Engineer: The target is a bacterial nuclease: MPLYTYVVNYKGDTYVGQDKKSNFKGFVSSWTSEIPSSALKSLTPQLAQELKKLAYSDDFIPVAGRTNVWRKTILLDDSEFVVIAVQTET
The starting nanobody, numbered sequentially along its chain, is: EVQLVESGGGLVQPGGSLRLSCAASGFTFSTGIMAWFRQAPGKEREGVSGIRIRSGKTYYADSVKGRFTISSDNAKNTVYLQMNSLRPEDTAVYYCARLNTPRFELAPEEGNAYWGKGTLVTVSS

This is the structural model for those sequences.
Amino acid sequence: MPLYTYVVNYKGDTYVGQDKKSNFKGFVSSWTSEIPSSALKSLTPQLAQELKKLAYSDDFIPVAGRTNVWRKTILLDDSEFVVIAVQTET
Amino acid sequence: EVQLVESGGGLVQPGGSLRLSCAASGFTFSTGIMAWFRQAPGKEREGVSGIRIRSGKTYYADSVKGRFTISSDNAKNTVYLQMNSLRPEDTAVYYCARLNTPRFELAPEEGNAYWGKGTLVTVSS
């Protein structure tokens, strides 16, 4: 089963998570729910729900010149929430 | 899912006025930056105006300052662009956008915003 590694940056905090999903669409649909509540100080429960609304779109952008690497930026509470996702196992 | 629906475009004579509306859904309309972009035939899409929802702070391209006014009605989840003193060079498809970046950008990369489908404005005698 494919393994997806993702790196999140928000208001100076970084979290690295991993998720096994059958394909990238499976990762995209669930990754925001897998972030532990303590992983990002500024991600309050209210903002976590807002993040789910904003991340609902599946428009992760492939990083030019790299295989199996995607980036998404979300403006959350007027600050950038940046996620880079990589398929690290097939 | 984020959805943005523009309306209010049409044909208008030079010197005339139009008011565009953008109805927003799929997110909490209390923070973020809403913006208007436009694309004329054969040209790149360019930023026109933006508004930061929480503060009401506004941004305008130099070419439209003094003629265009952006505003929001947060209770209706709606952003407006009042376009006065219209010129033939204002002819374009106008797009509503919600930016994914913390600053207004005149030419954001694809994926840096959520986009509406656009509304056509034609300024011609």

Analyst: All structures and outcomes here are computed predictions, with no experiment behind them.

Engineer: Predict how target engagement changes if the binder takes glycine 26 to serine and glutamate 110 to asparagine.

Analyst: Probably much weaker engagement. Gly26 in CDR1 only grazes target Lys53, as Glu110 in CDR3 does target Ile61. The variant has no reliable placement on the target, and such faint contacts don't explain why.

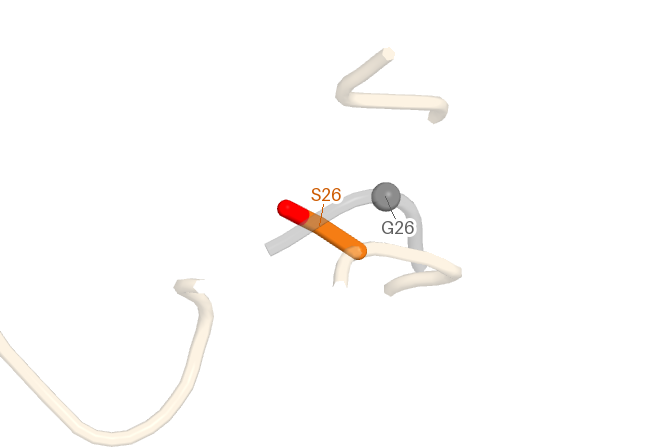
Glycine 26 to serine, overlaid on the earlier pose with no target residue near enough to draw; close-ups show old side chains gray, new ones orange and target residues blue. Only one of the repeated predictions is pictured each time, with dashes for its possible hydrogen bonds; the text counts only contacts that most of the models share.

Engineer: Quick check on glycine 32 to threonine: gain, loss, or wash?

Analyst: A large predicted loss. Gly32 in CDR1 hydrogen-bonds through its backbone to target Asp78. A branched side chain may crowd that close approach, though the variant's position is too uncertain to tell.

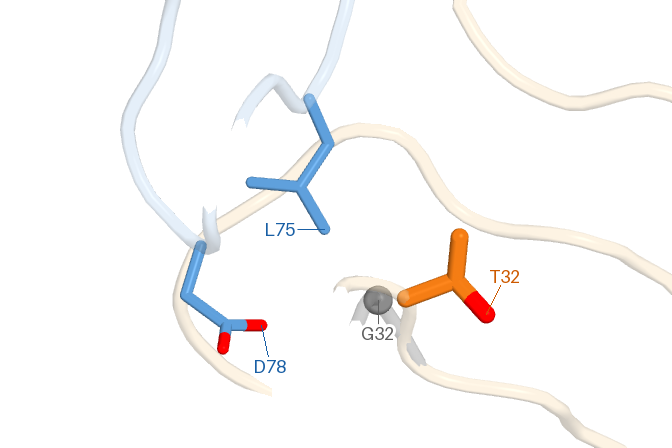
Glycine 32 to threonine, overlaid on the earlier pose beside target Leu75 and Asp78.

Engineer: In your view, is threonine 31 to asparagine with proline 102 to arginine a gain or a loss?

Analyst: Seemingly a loss, as modelled. Thr31 in CDR1 rests against target Asp77, and Pro102 in CDR3 against target Leu75 and Glu80. Arginine could in principle pair with that glutamate, but no dependable arrangement emerges. Proline's rigidity may matter, although either mutation could be responsible.

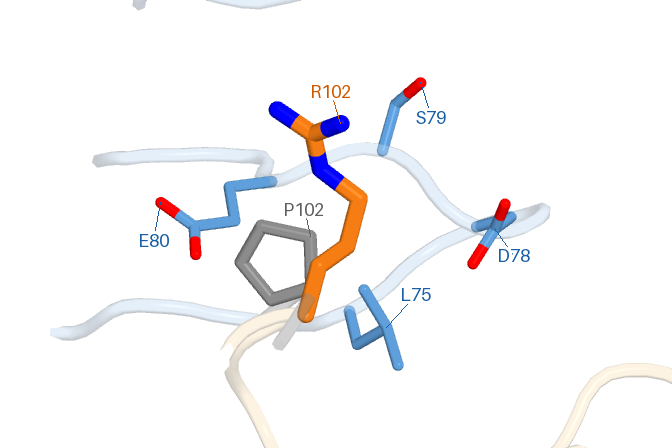
Proline 102 to arginine, with target Leu75, Asp78 and Glu80.

Engineer: What do you predict for glycine 32 to leucine with arginine 98 to glutamate?

Analyst: Probably far weaker engagement. Arg98 in CDR3 lies against target Leu54 and hydrogen-bonds to the backbone of target Leu75. Glutamate cannot donate that bond, and leucine may obstruct the one from Gly32 to target Asp78. With no credible pose, both remain inferences.

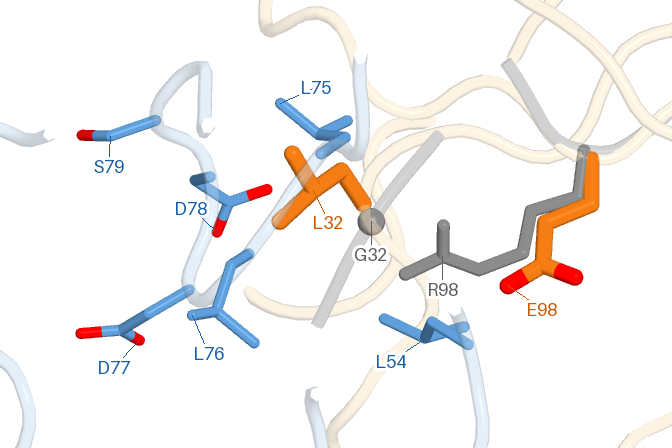
Glycine 32 to leucine and arginine 98 to glutamate, overlaid on the earlier pose near target Leu54, Leu75 and Asp78.

Engineer: Glycine 26 to valine plus threonine 31 to tyrosine: gain, loss, or wash?

Analyst: A heavy computed loss. Both add bulk to CDR1, where Gly26 skims target Lys53 and Thr31 meets target Asp77. The loop may not accommodate them, but the variant cannot be placed well enough to say which matters.

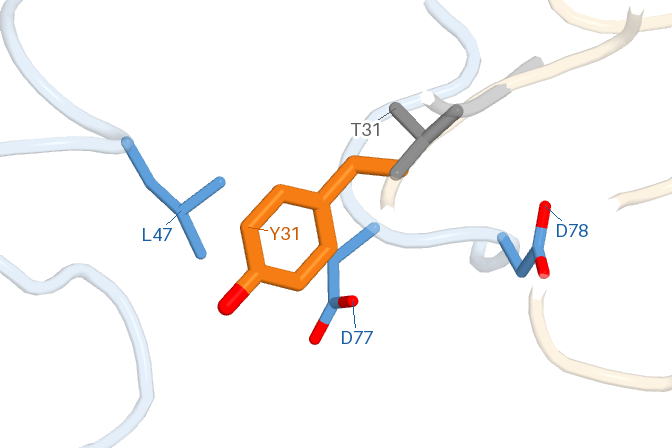
Threonine 31 to tyrosine, with target Leu47, Asp77 and Asp78.

Engineer: Would you call threonine 28 to tyrosine with arginine 98 to isoleucine a gain or a loss?

Analyst: Seemingly a large loss in predicted binding. Thr28 in CDR1 hydrogen-bonds to target Glu50 through both backbone and side chain, and tyrosine would put its hydroxyl much farther out. Isoleucine cannot replace Arg98's bond to target Leu75. Either could explain why no clear pose appears.

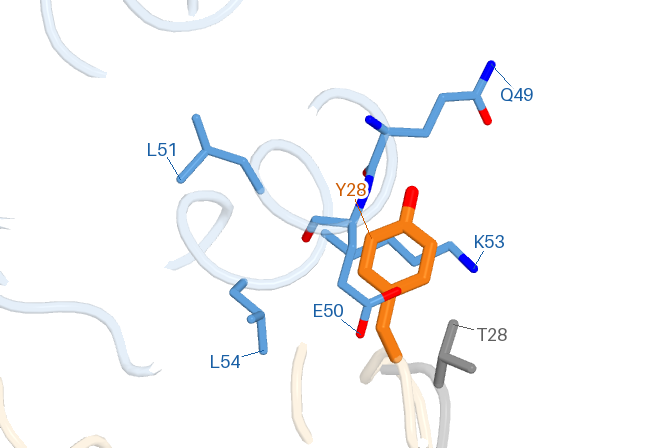
Threonine 28 to tyrosine, overlaid on the earlier pose near target Glu50, Lys53 and Leu54.

Engineer: Predict the consequence of threonine 101 to isoleucine.

Analyst: Probably stronger engagement, so this becomes the template, the design that takes the next mutation. Thr101 in CDR3 only brushes target Leu75, whereas Ile101 packs against target Thr73. The binder shifts, its Asn100 gaining a backbone-to-backbone hydrogen bond with target Leu75 and its Glu110 settling against target Ile61. Isoleucine keeps threonine's branching and adds nonpolar surface, which plausibly seats the loop better along this target strand.

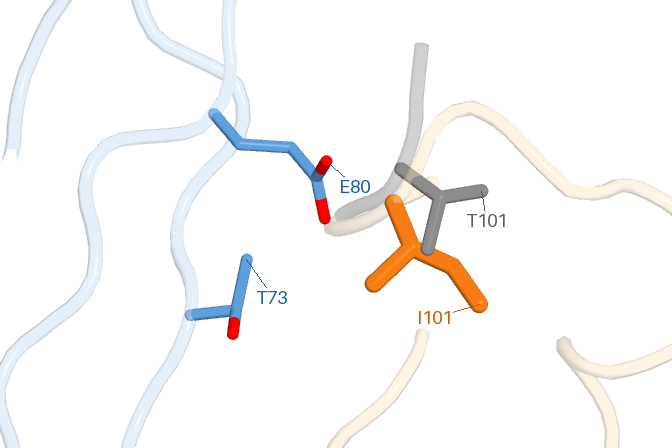
Threonine 101 to isoleucine, with target Thr73 and Glu80.

Engineer: Quick check on arginine 98 to isoleucine alone: gain, loss, or wash?

Analyst: A large predicted loss, leaving the binder's placement unresolved. Isoleucine might suit target Leu54, but it lacks arginine's reach and its hydrogen bond to the target's Leu75 backbone. Nonpolar character alone appears insufficient.

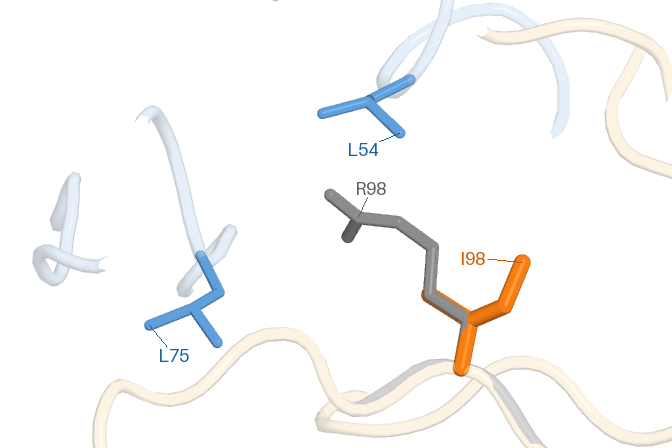
Arginine 98 to isoleucine, overlaid on the earlier pose beside target Leu54 and Leu75.

Engineer: Do you see tyrosine 114 to glutamate as a gain or a loss?

Analyst: Seemingly a steep loss, with no trustworthy modelled pose. Tyr114, at the end of CDR3, hydrogen-bonds to the backbone of target Leu54. Glutamate gives up that bond and, perhaps more importantly, brings negative charge near target Asp58.

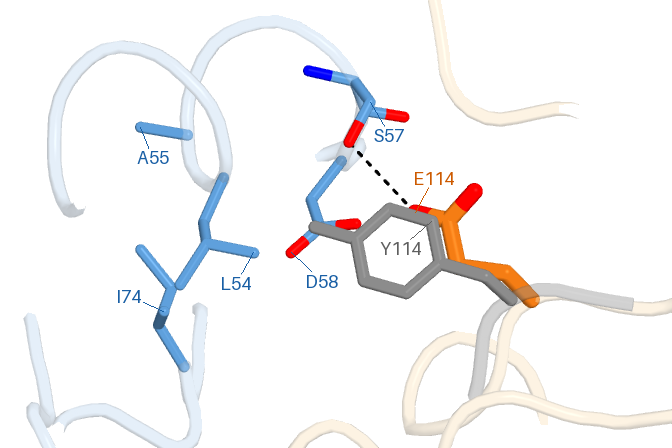
Tyrosine 114 to glutamate, with target Leu54, Ser57 and Asp58.

Engineer: What happens to engagement with asparagine 100 to leucine and glutamate 110 to isoleucine?

Analyst: It is predicted to weaken greatly. In the template, Asn100 bonds to the backbone of target Leu75 and Glu110 leans on target Ile61. Making both hydrophobic may rearrange CDR3, but this trial neither locates the variant reliably nor separates the mutations.

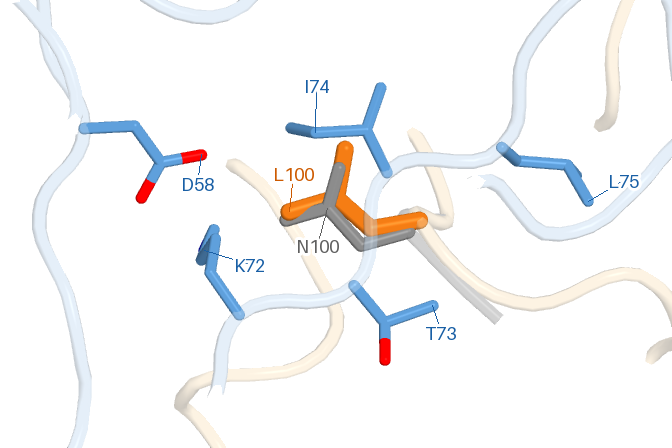
Asparagine 100 to leucine, overlaid on the earlier pose near target Asp58, Thr73 and Leu75.

Engineer: Glycine 26 to histidine: gain, loss, or wash?

Analyst: A large computed loss, without a settled pose. Gly26's marginal contact with target Lys53 doesn't explain it. Glycine allows backbone angles that other residues resist, so CDR1 may need it for shape, which would also fit the serine and valine variants.

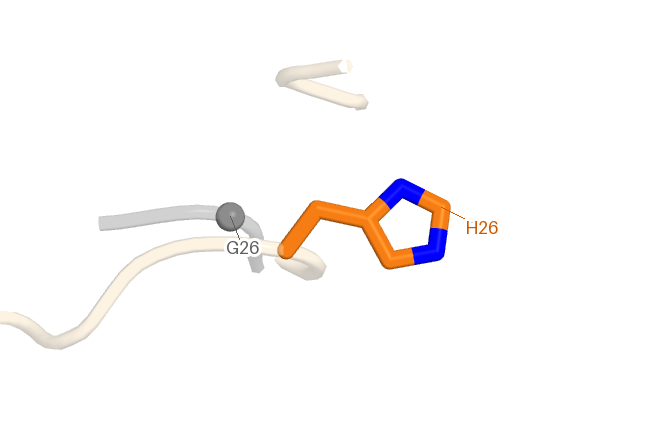
Glycine 26 to histidine, overlaid on the earlier pose with no target residue near enough to draw.

Engineer: Is glycine 111 to lysine a gain or a loss, in your view?

Analyst: Seemingly a major loss in predicted binding. Gly111 in CDR3 lightly touches target Ile61 and Thr73. Lysine's contacts are uncertain, but its long side chain may lack room or distort the loop.

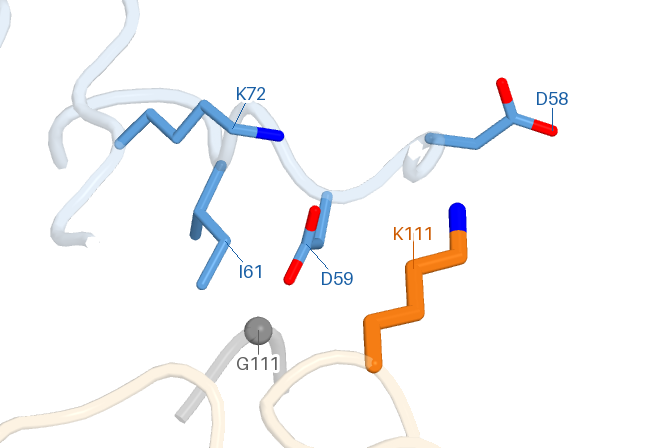
Glycine 111 to lysine, with target Asp58, Asp59, Ile61 and Lys72.

Engineer: Predict the consequence of phenylalanine 27 to leucine with asparagine 100 to aspartate.

Analyst: Probably much weaker engagement, and no convincing complex. Phe27 in CDR1 sits against target Leu54, which the smaller leucine may cover less well. Aspartate adds negative charge near target Asp58, possibly disturbing Asn100's backbone bond to target Leu75. Neither mutation can be singled out.

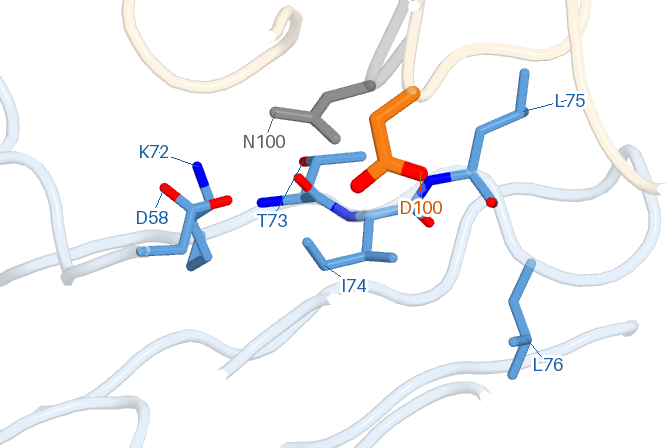
Asparagine 100 to aspartate, overlaid on the earlier pose near target Asp58, Lys72 and Leu75.

Engineer: Quick check on lysine 57 to glutamate with tyrosine 114 to lysine: gain, loss, or wash?

Analyst: A predicted gain, and both join Ile101 in the template. Binder position 57, in CDR2, makes no lasting target contact before or after. Lys114 loses tyrosine's bond to target Leu54 and just brushes target Ser57 and Asp58, while the binder's framework Val2 now packs against Leu54. So that bond seems dispensable. Positive charge near Asp58 may help, consistent with glutamate's poor showing at 114, but neither mutation is tested alone.

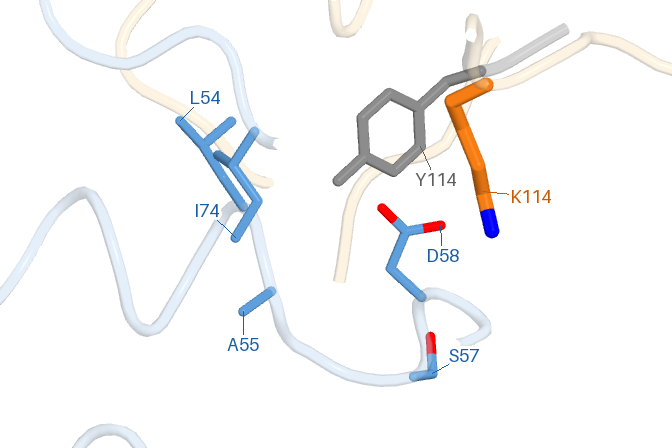
Tyrosine 114 to lysine, with target Leu54, Ser57 and Asp58.

Engineer: Would you judge threonine 31 to asparagine with isoleucine 101 to tryptophan a gain or a loss?

Analyst: Seemingly a large loss, with the modelled placement in doubt. Tryptophan may be too bulky for Ile101's spot against target Thr73. However, asparagine again replaces Thr31 against target Asp77 in a losing pair, so it may contribute.

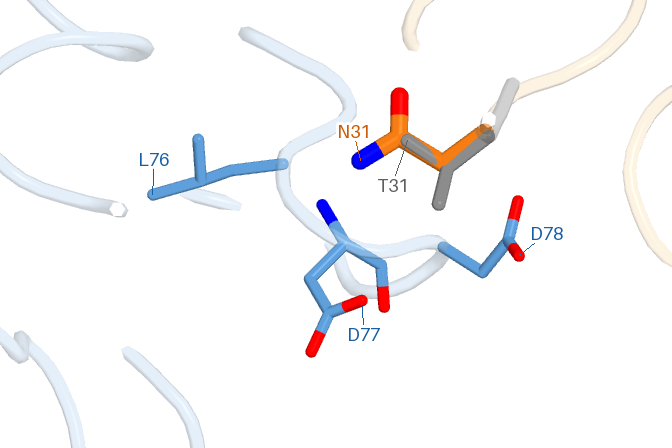
Threonine 31 to asparagine, overlaid on the earlier pose beside target Leu76, Asp77 and Asp78.

Engineer: What do you predict for asparagine 100 to leucine by itself?

Analyst: Probably far weaker engagement, with no firm pose. Asn100's bond to target Leu75 uses backbone atoms that leucine also has, so that contact alone is no explanation. The small, neutral, polar side chain may help hold the loop in its bonding shape.

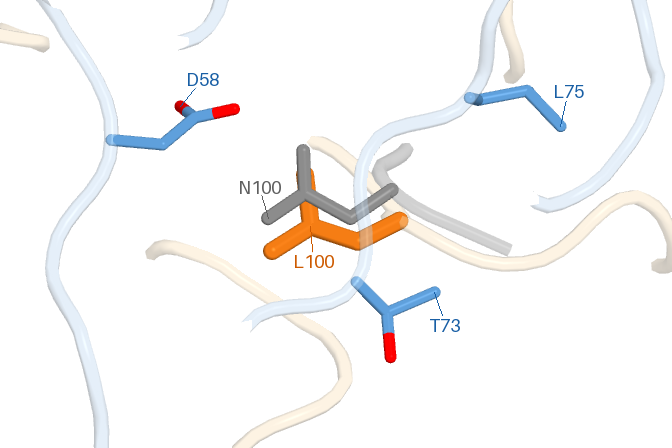
Asparagine 100 to leucine, with target Asp58, Thr73 and Leu75.

Engineer: Isoleucine 33 to leucine: gain, loss, or wash?

Analyst: A large predicted loss. Ile33 in CDR1 nestles against target Leu75 in the template, while the variant finds no assured position. The two side chains match in size but branch differently, suggesting that exact shape matters.

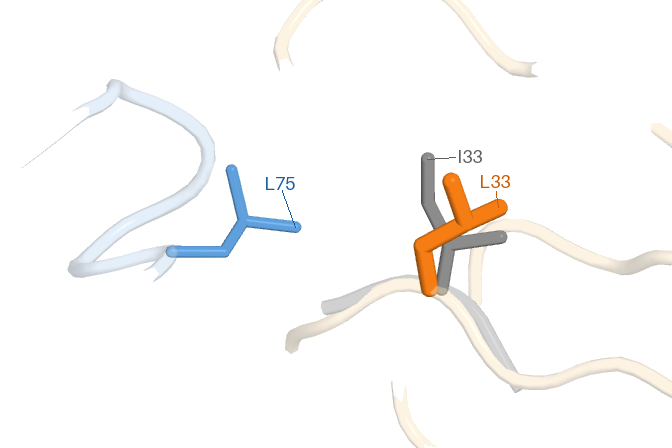
Isoleucine 33 to leucine, overlaid on the earlier pose beside target Leu75.

Engineer: In your view, is leucine 99 to phenylalanine with glutamate 110 to leucine a gain or a loss?

Analyst: Seemingly a severe loss in computed binding. Leu99 in CDR3 scarcely reaches target Leu75, and Glu110 rests on target Ile61. A bulky ring or the loss of a charged group could reshape the loop, but the new contacts are too uncertain to decide.

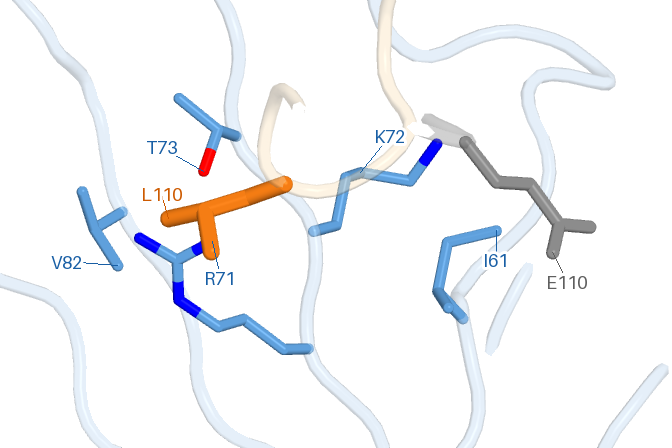
Glutamate 110 to leucine, overlaid on the earlier pose near target Ile61, Arg71 and Thr73.

Engineer: Which design comes out best overall?

Analyst: The one carrying lysine 57 to glutamate, threonine 101 to isoleucine and tyrosine 114 to lysine. It is predicted to be far better than the start, with moderate confidence in its interface.
Its sequence is: EVQLVESGGGLVQPGGSLRLSCAASGFTFSTGIMAWFRQAPGKEREGVSGIRIRSGETYYADSVKGRFTISSDNAKNTVYLQMNSLRPEDTAVYYCARLNIPRFELAPEEGNAKWGKGTLVTVSS

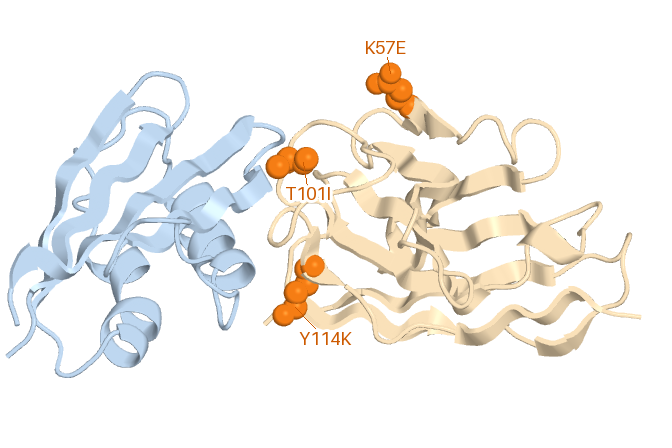
The whole final complex, with the target pale blue, the binder pale orange and side chains that differ from the start as orange spheres.

Engineer: What does this target want from a binder?

Analyst: The predictions favor holding three areas. At the target's acidic loop, CDR2 supplies positive charge: Arg52 forms a salt bridge with Asp78, and Arg54 with Asp77 and Asp78. The binder's small Thr31 and Gly32 fit alongside.

Around the target's helix, binder Thr28 hydrogen-bonds to Glu50, binder Val2, Phe27 and Arg98 cover Leu54, and binder Glu1 meets nearby Tyr56.

Along the target's strand, the predictions favor a long hydrogen-bond donor at binder position 98, asparagine at 100 for backbone pairing with Leu75, and a medium, branched nonpolar residue at 101 against Thr73. Binder Ile33 and Pro102 also pack against Leu75, with Glu110 against target Ile61.

They disfavor replacing the binder's glycines at 26, 32 and 111, putting an acid at 114, swapping Arg98 or Asn100 for a hydrophobic residue, or even changing the branching at 33. Replacing Thr31 or Glu110 also looks risky, though that evidence comes only from paired mutations.